Designing a nanobody against a YCII-related protein

The target is a YCII-related domain-containing protein from the Bacteroidota/Chlorobiota group, possibly one domain of a longer chain. The site combines a helical surface with neighbouring strands.

Target sequence: MKHFVVEIIYKASIEKISELRPVHREFLKKGYEKGLLLVSGPQTPQIGGIVIARAESMEEIAEYFSGDPYSTANAAHYQFIEFTPVSRQEFMNGWINDK

Starting nanobody: QVQLQESGGGLVQAGGSLRLSCAASGSFISILYNGWYRQAPGKQRELLASIIDHFKPRYADSVKDRFTISRDNAKNTVYLQINSLKPEDTAVYYCNSLVLLPNSRPFLYWGQGTQVTVSS

The target's helices offer Met58, Glu59, Ala62, Glu63, Ser66, Ser71 and Thr72, and its strands offer Glu7 and His77 through Ile81. The nanobody, numbered sequentially along its chain, meets them with its framework and its loops CDR1, CDR2 and CDR3. Each step changes the best nanobody so far, the incumbent, and is compared with it. Every structure and binding effect here is computed, not measured in a laboratory.

Is predicted binding better with glutamine in place of Asn96, glycine in place of Leu98 and isoleucine in place of Pro106, all in CDR3?

Result: No, it is far worse. In the starting design, Asn96 hydrogen-bonds to the target's Ser66, Leu98 nestles among its Met58, Glu59, Ala62 and Phe80, and Pro106 touches its Met58 and pairs backbones with its Phe80. The variant cannot be placed reliably. Losing leucine's hydrophobic bulk is a plausible cause, though the changes are not separated.

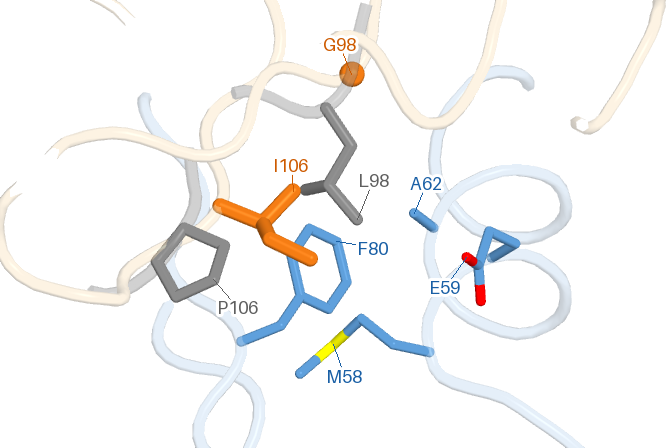
Isoleucine in place of Pro106 and glycine in place of Leu98 near the target's Met58, Glu59, Ala62 and Phe80, with old side chains gray, new ones orange and target residues blue. Dashes in these pictures mark polar contacts in a single prediction; the text counts only contacts that most of the models share.

With lysine in place of Arg58 in CDR2, is the nanobody expected to bind more or less avidly?

Result: Apparently neither. Both positively charged side chains form a salt bridge with the target's Glu63, which probably makes them interchangeable. The starting design stays.

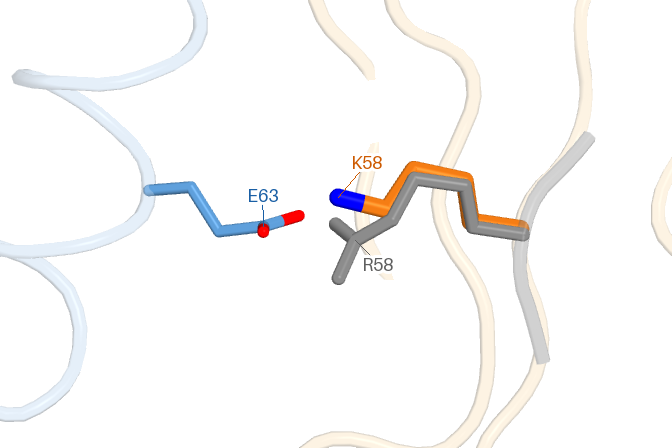
Lysine in place of Arg58, with the target's Glu63.

Does aspartate in place of Phe107 in CDR3 compromise predicted binding?

Result: No, it is an improvement, and becomes the incumbent. Phenylalanine merely leans on the target's Gln79. Aspartate fits against the target's His77 and Tyr78, hydrogen-bonding to the histidine and to the tyrosine's backbone. Next door, the binder's Leu108 loses its backbone bond to Tyr78 but gains contact with the target's Phe65 and Phe80. This stretch of strand seems to suit a short hydrogen-bond acceptor better than an oily ring.

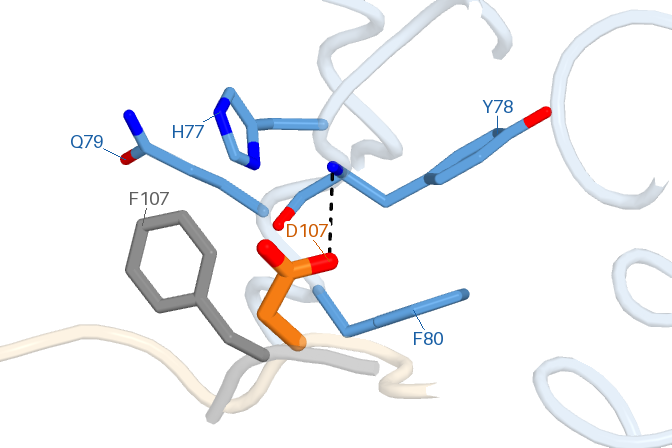
Aspartate in place of Phe107, with the target's His77, Tyr78, Gln79 and Phe80.

Take aspartate in place of Tyr33 in CDR1, with leucine in place of Pro106 and glutamate in place of Asp107. Is this modelled as a better, worse or equivalent binder?

Result: A far worse binder, with no dependable bound structure. Tyr33 lies against the target's Glu59 and Glu63 and hydrogen-bonds to the latter, so an acid there may be repelled. Leucine and the longer glutamate could also disturb CDR3's fit along the strand.

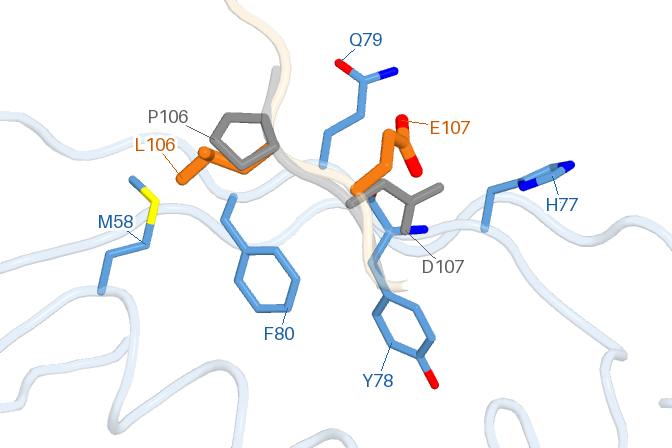
Leucine in place of Pro106 and glutamate in place of Asp107, laid onto the earlier pose beside the target's Met58 and His77 through Phe80.

Is a variant with isoleucine in place of Leu32 in CDR1, isoleucine in place of Leu98 and glutamine in place of Arg105 in CDR3 predicted to improve on the incumbent?

Result: No, it is a long way backward, and its placement is uncertain. Leu32 only grazes the target's Glu59, but Leu98 sits between helix and strand, and Arg105 lies along the target's Gln79 and Ile81. Altered branching at 98 or lost reach and charge at 105 could be responsible.

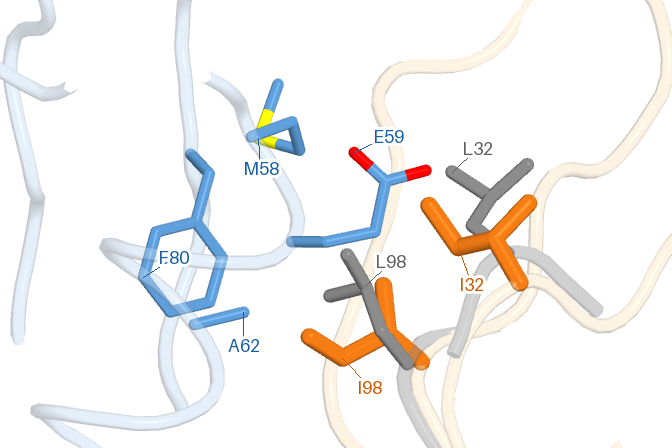
Isoleucine in place of Leu98 and Leu32, with the target's Met58, Glu59, Ala62 and Phe80.

Is predicted binding better with isoleucine in place of Leu32, alanine in place of Tyr33 and asparagine in place of Leu108?

Result: No, it is much worse, and no trustworthy complex emerges. Alanine is too short to replace Tyr33 against the target's glutamates. Polar asparagine is probably also a poor substitute for Leu108, which rests on the target's nonpolar Ala62, Phe65 and Phe80.

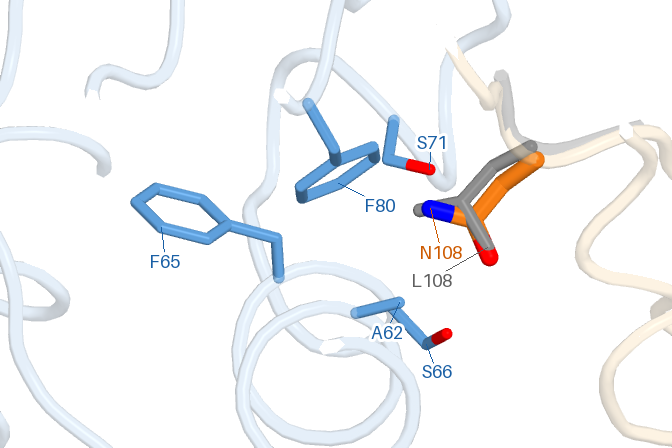
Asparagine in place of Leu108, laid onto the earlier pose near the target's Ala62, Phe65 and Phe80.

With asparagine in place of Asp107 and valine in place of Leu108, is binding expected to be more or less avid?

Result: Far less avid, it seems. Asparagine lacks aspartate's charge, loses its hydrogen bonds and only brushes the target's His77, Tyr78 and Gln79. The shorter valine keeps the target's Phe80 but loses Ala62 and Phe65. Both changes look conservative, yet each position gives up contacts, so either may contribute.

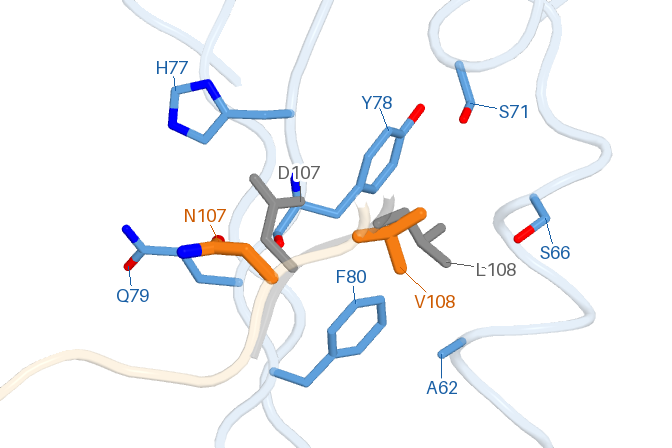
Valine in place of Leu108 and asparagine in place of Asp107, with the target's Ala62 and His77 through Phe80.

Do arginine in place of Tyr33, serine in place of Lys56 in CDR2 and glycine in place of Pro106 compromise predicted binding?

Result: No, they improve it, and all three pass into the new incumbent. Arg33 still lies against the target's Glu59 and Glu63 and now forms a salt bridge with Glu63, a natural match for this acidic patch. Gly106 gives up the target's Met58 but keeps the backbone bond to its Phe80. Position 56 has no lasting contact either way.

Elsewhere, the binder's Arg105 and Asp107 gain hydrogen bonds to the target's Gln79, while Asp107 leaves Tyr78 and the binder's Ser50 releases Glu63. The salt bridge is an attractive explanation, but the gain belongs to the set.

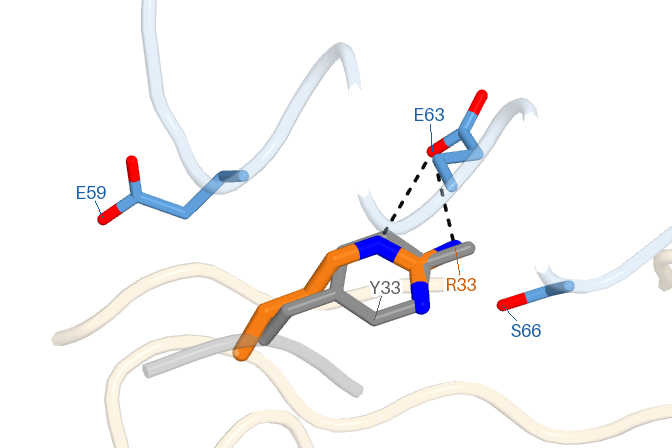
Arginine in place of Tyr33, with the target's Glu59, Glu63 and Ser66.

Consider serine in place of His54 and threonine in place of Pro57, both in CDR2. Is the predicted binder better, worse or equivalent?

Result: Equivalent. Neither position holds the target before or after, and the incumbent stays.

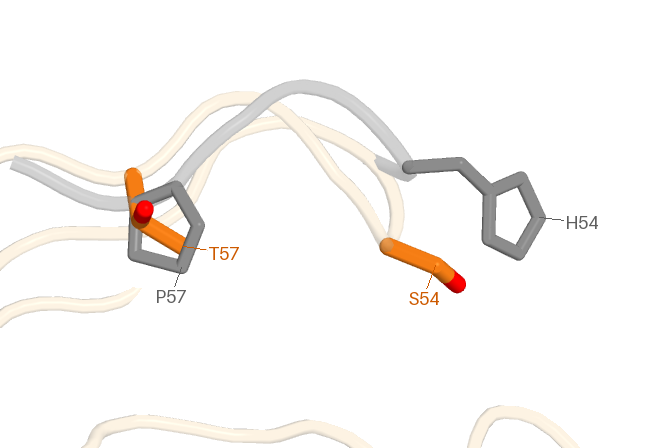
Serine in place of His54 and threonine in place of Pro57, with no target residue close enough to draw.

Is lysine in place of Arg58 predicted to improve on the present incumbent?

Result: No, it is roughly equal and is not kept. In this background Arg58 no longer keeps hold of the target, and lysine only skims the target's Glu63.

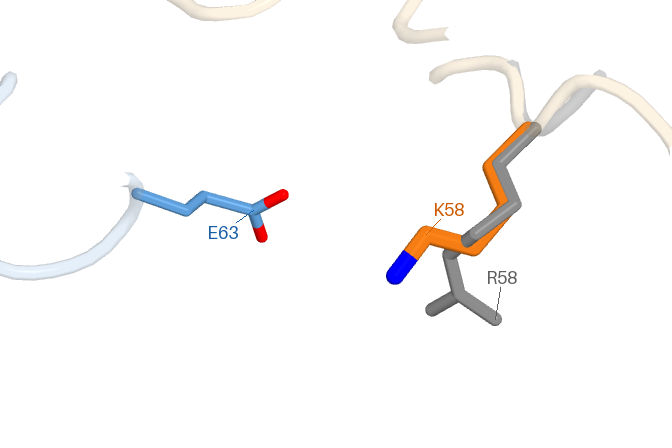
Lysine in place of Arg58, beside the target's Glu63.

Is predicted binding better with threonine in place of Pro57 and serine in place of Pro102 in CDR3?

Result: Not better; essentially unchanged. Removing prolines can loosen loops, but neither position engages the target, old or new. The incumbent stays.

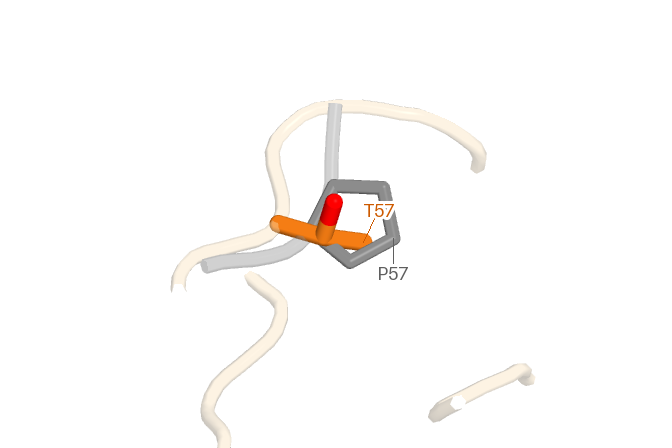
Threonine in place of Pro57, with no target residue near enough to show.

With glutamate in place of Leu32 and aspartate in place of Gly106, is the nanobody expected to bind more or less avidly?

Result: Much less avidly, it seems, with no convincing bound arrangement. Leu32 by now rests against the target's Glu59, so glutamate would bring like charges together. Aspartate adds a charge near the target's hydrophobic Met58 and Phe80, where glycine binds through its backbone. Either could be costly.

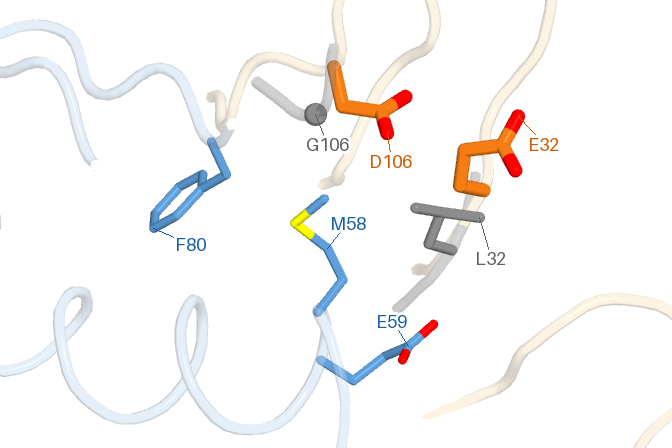
Aspartate in place of Gly106 and glutamate in place of Leu32, with the target's Met58, Glu59 and Phe80.

Do asparagine in place of Arg33 and phenylalanine in place of Ile52 in CDR2 compromise predicted binding?

Result: Yes, they do. Asparagine still touches the target's Glu59 but loses Glu63, salt bridge included, although the binder's Ser50 regains its hydrogen bond there. Phenylalanine meets Glu59 as isoleucine does. The lost reach and charge at 33 are the likelier cause.

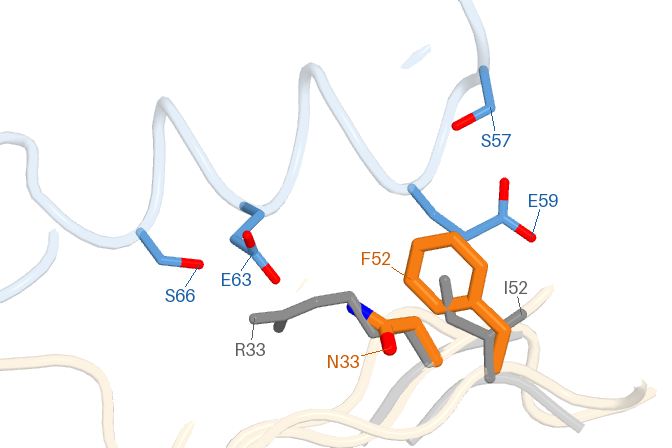
Asparagine in place of Arg33 and phenylalanine in place of Ile52, with the target's Glu59 and Glu63.

Now take threonine in place of Pro57 alone. Is it modelled as better, worse or equivalent?

Result: Equivalent. Neither residue makes a lasting contact with the target, and proline stays.

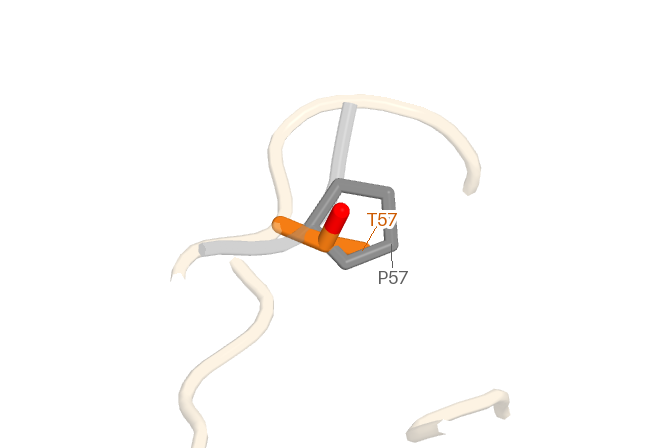
Threonine in place of Pro57, with no target residue within drawing range.

Is a CDR2 with alanine in place of Asp53, threonine in place of Pro57 and lysine in place of Arg58 predicted to be an improvement?

Result: No, it is roughly equal, so the incumbent stands. Positions 53 and 57 stay clear of the target. Lys58 gains a salt bridge with the target's Glu63 to no evident benefit, perhaps because the binder's Arg33 already serves that charge.

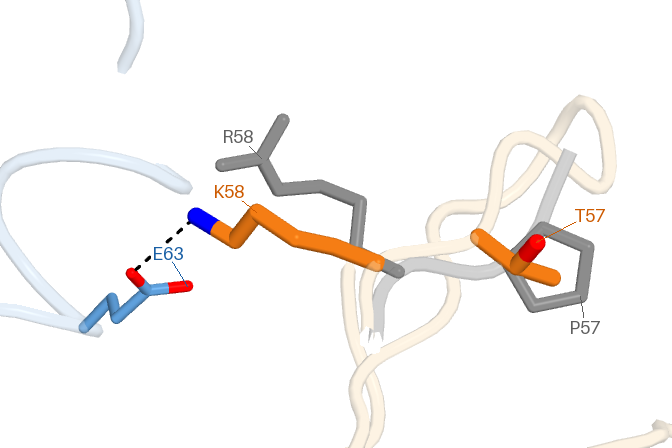
Lysine in place of Arg58 and threonine in place of Pro57, with the target's Glu63.

Is predicted binding better with methionine in place of Leu101 and glycine in place of Ser104, both in CDR3?

Result: Better, yes, and both join the incumbent. Position 101 has no regular contact either way, and glycine loses serine's faint touch on the target's Phe80. The contacts do not explain the gain; an effect on loop shape is only a guess.

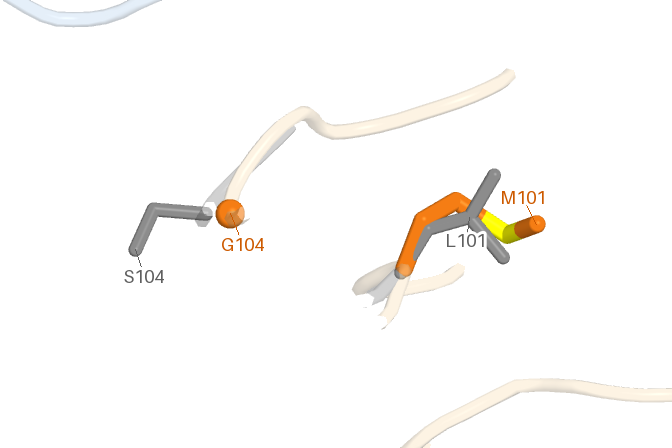
Glycine in place of Ser104 and methionine in place of Leu101, with no target residue close enough to appear.

With asparagine in place of Arg33 and threonine in place of Gly106, is binding expected to be more or less avid?

Result: Less avid, it seems, and neither change is kept. Asparagine again forfeits the target's Glu63, and the binder's Leu32 slips off Glu59. Threonine preserves the backbone bond to the target's Phe80 and adds contact with its Met58. Both asparagine variants fall behind, which points toward position 33 without isolating it.

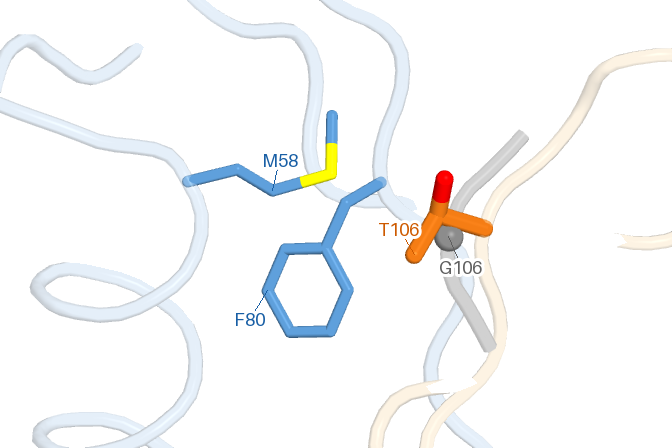
Threonine in place of Gly106, with the target's Met58 and Phe80.

The best design overall carries Arg33, Ser56, Met101, Gly104, Gly106 and Asp107. It is predicted to bind far better than the start, with a confidently modelled interface.

Final nanobody: QVQLQESGGGLVQAGGSLRLSCAASGSFISILRNGWYRQAPGKQRELLASIIDHFSPRYADSVKDRFTISRDNAKNTVYLQINSLKPEDTAVYYCNSLVLMPNGRGDLYWGQGTQVTVSS

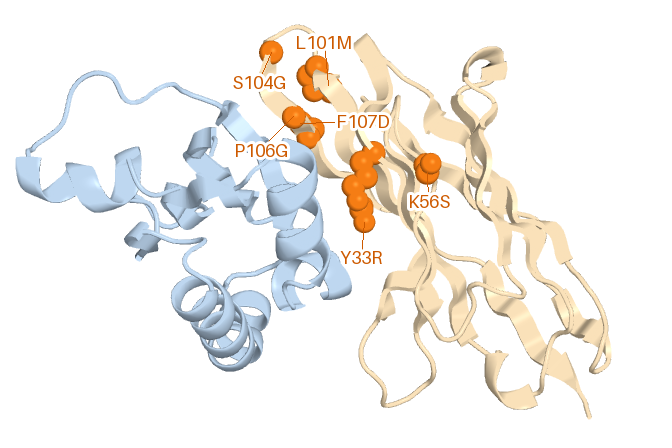
The final complex, with the target pale blue, the binder pale orange and side chains that differ from the start as orange spheres.

What, then, does this target want? Along its strands, the predictions favor a CDR3 that pairs backbones, the binder's Gly106 with the target's Phe80 and Leu108 with its Tyr78. They favor aspartate at 107, hydrogen-bonded to the target's His77 and Gln79, the only gain traced to a single change. They also retain Arg105, which ends up bonding to the target's Gln79 and forming a salt bridge with its Glu7.

At the helices, they favor a long, positive side chain at 33 for the target's Glu63, and nonpolar ones at 32, 52 and 98 around its Glu59. The binder's Asn96 and framework residues Tyr37, Arg45, Leu47 and Trp110 complete the cover of the target's Glu63, Ser66, Ser71 and Thr72. The changes at 53, 54, 57, 58 and 102 make little predicted difference.

The predictions argue against acids at 32 or 33, short side chains at 33, bulky or charged ones at 106, and replacing Leu98, Asp107 or Leu108 even with close relatives. These warnings come from combined changes, so each is an inference.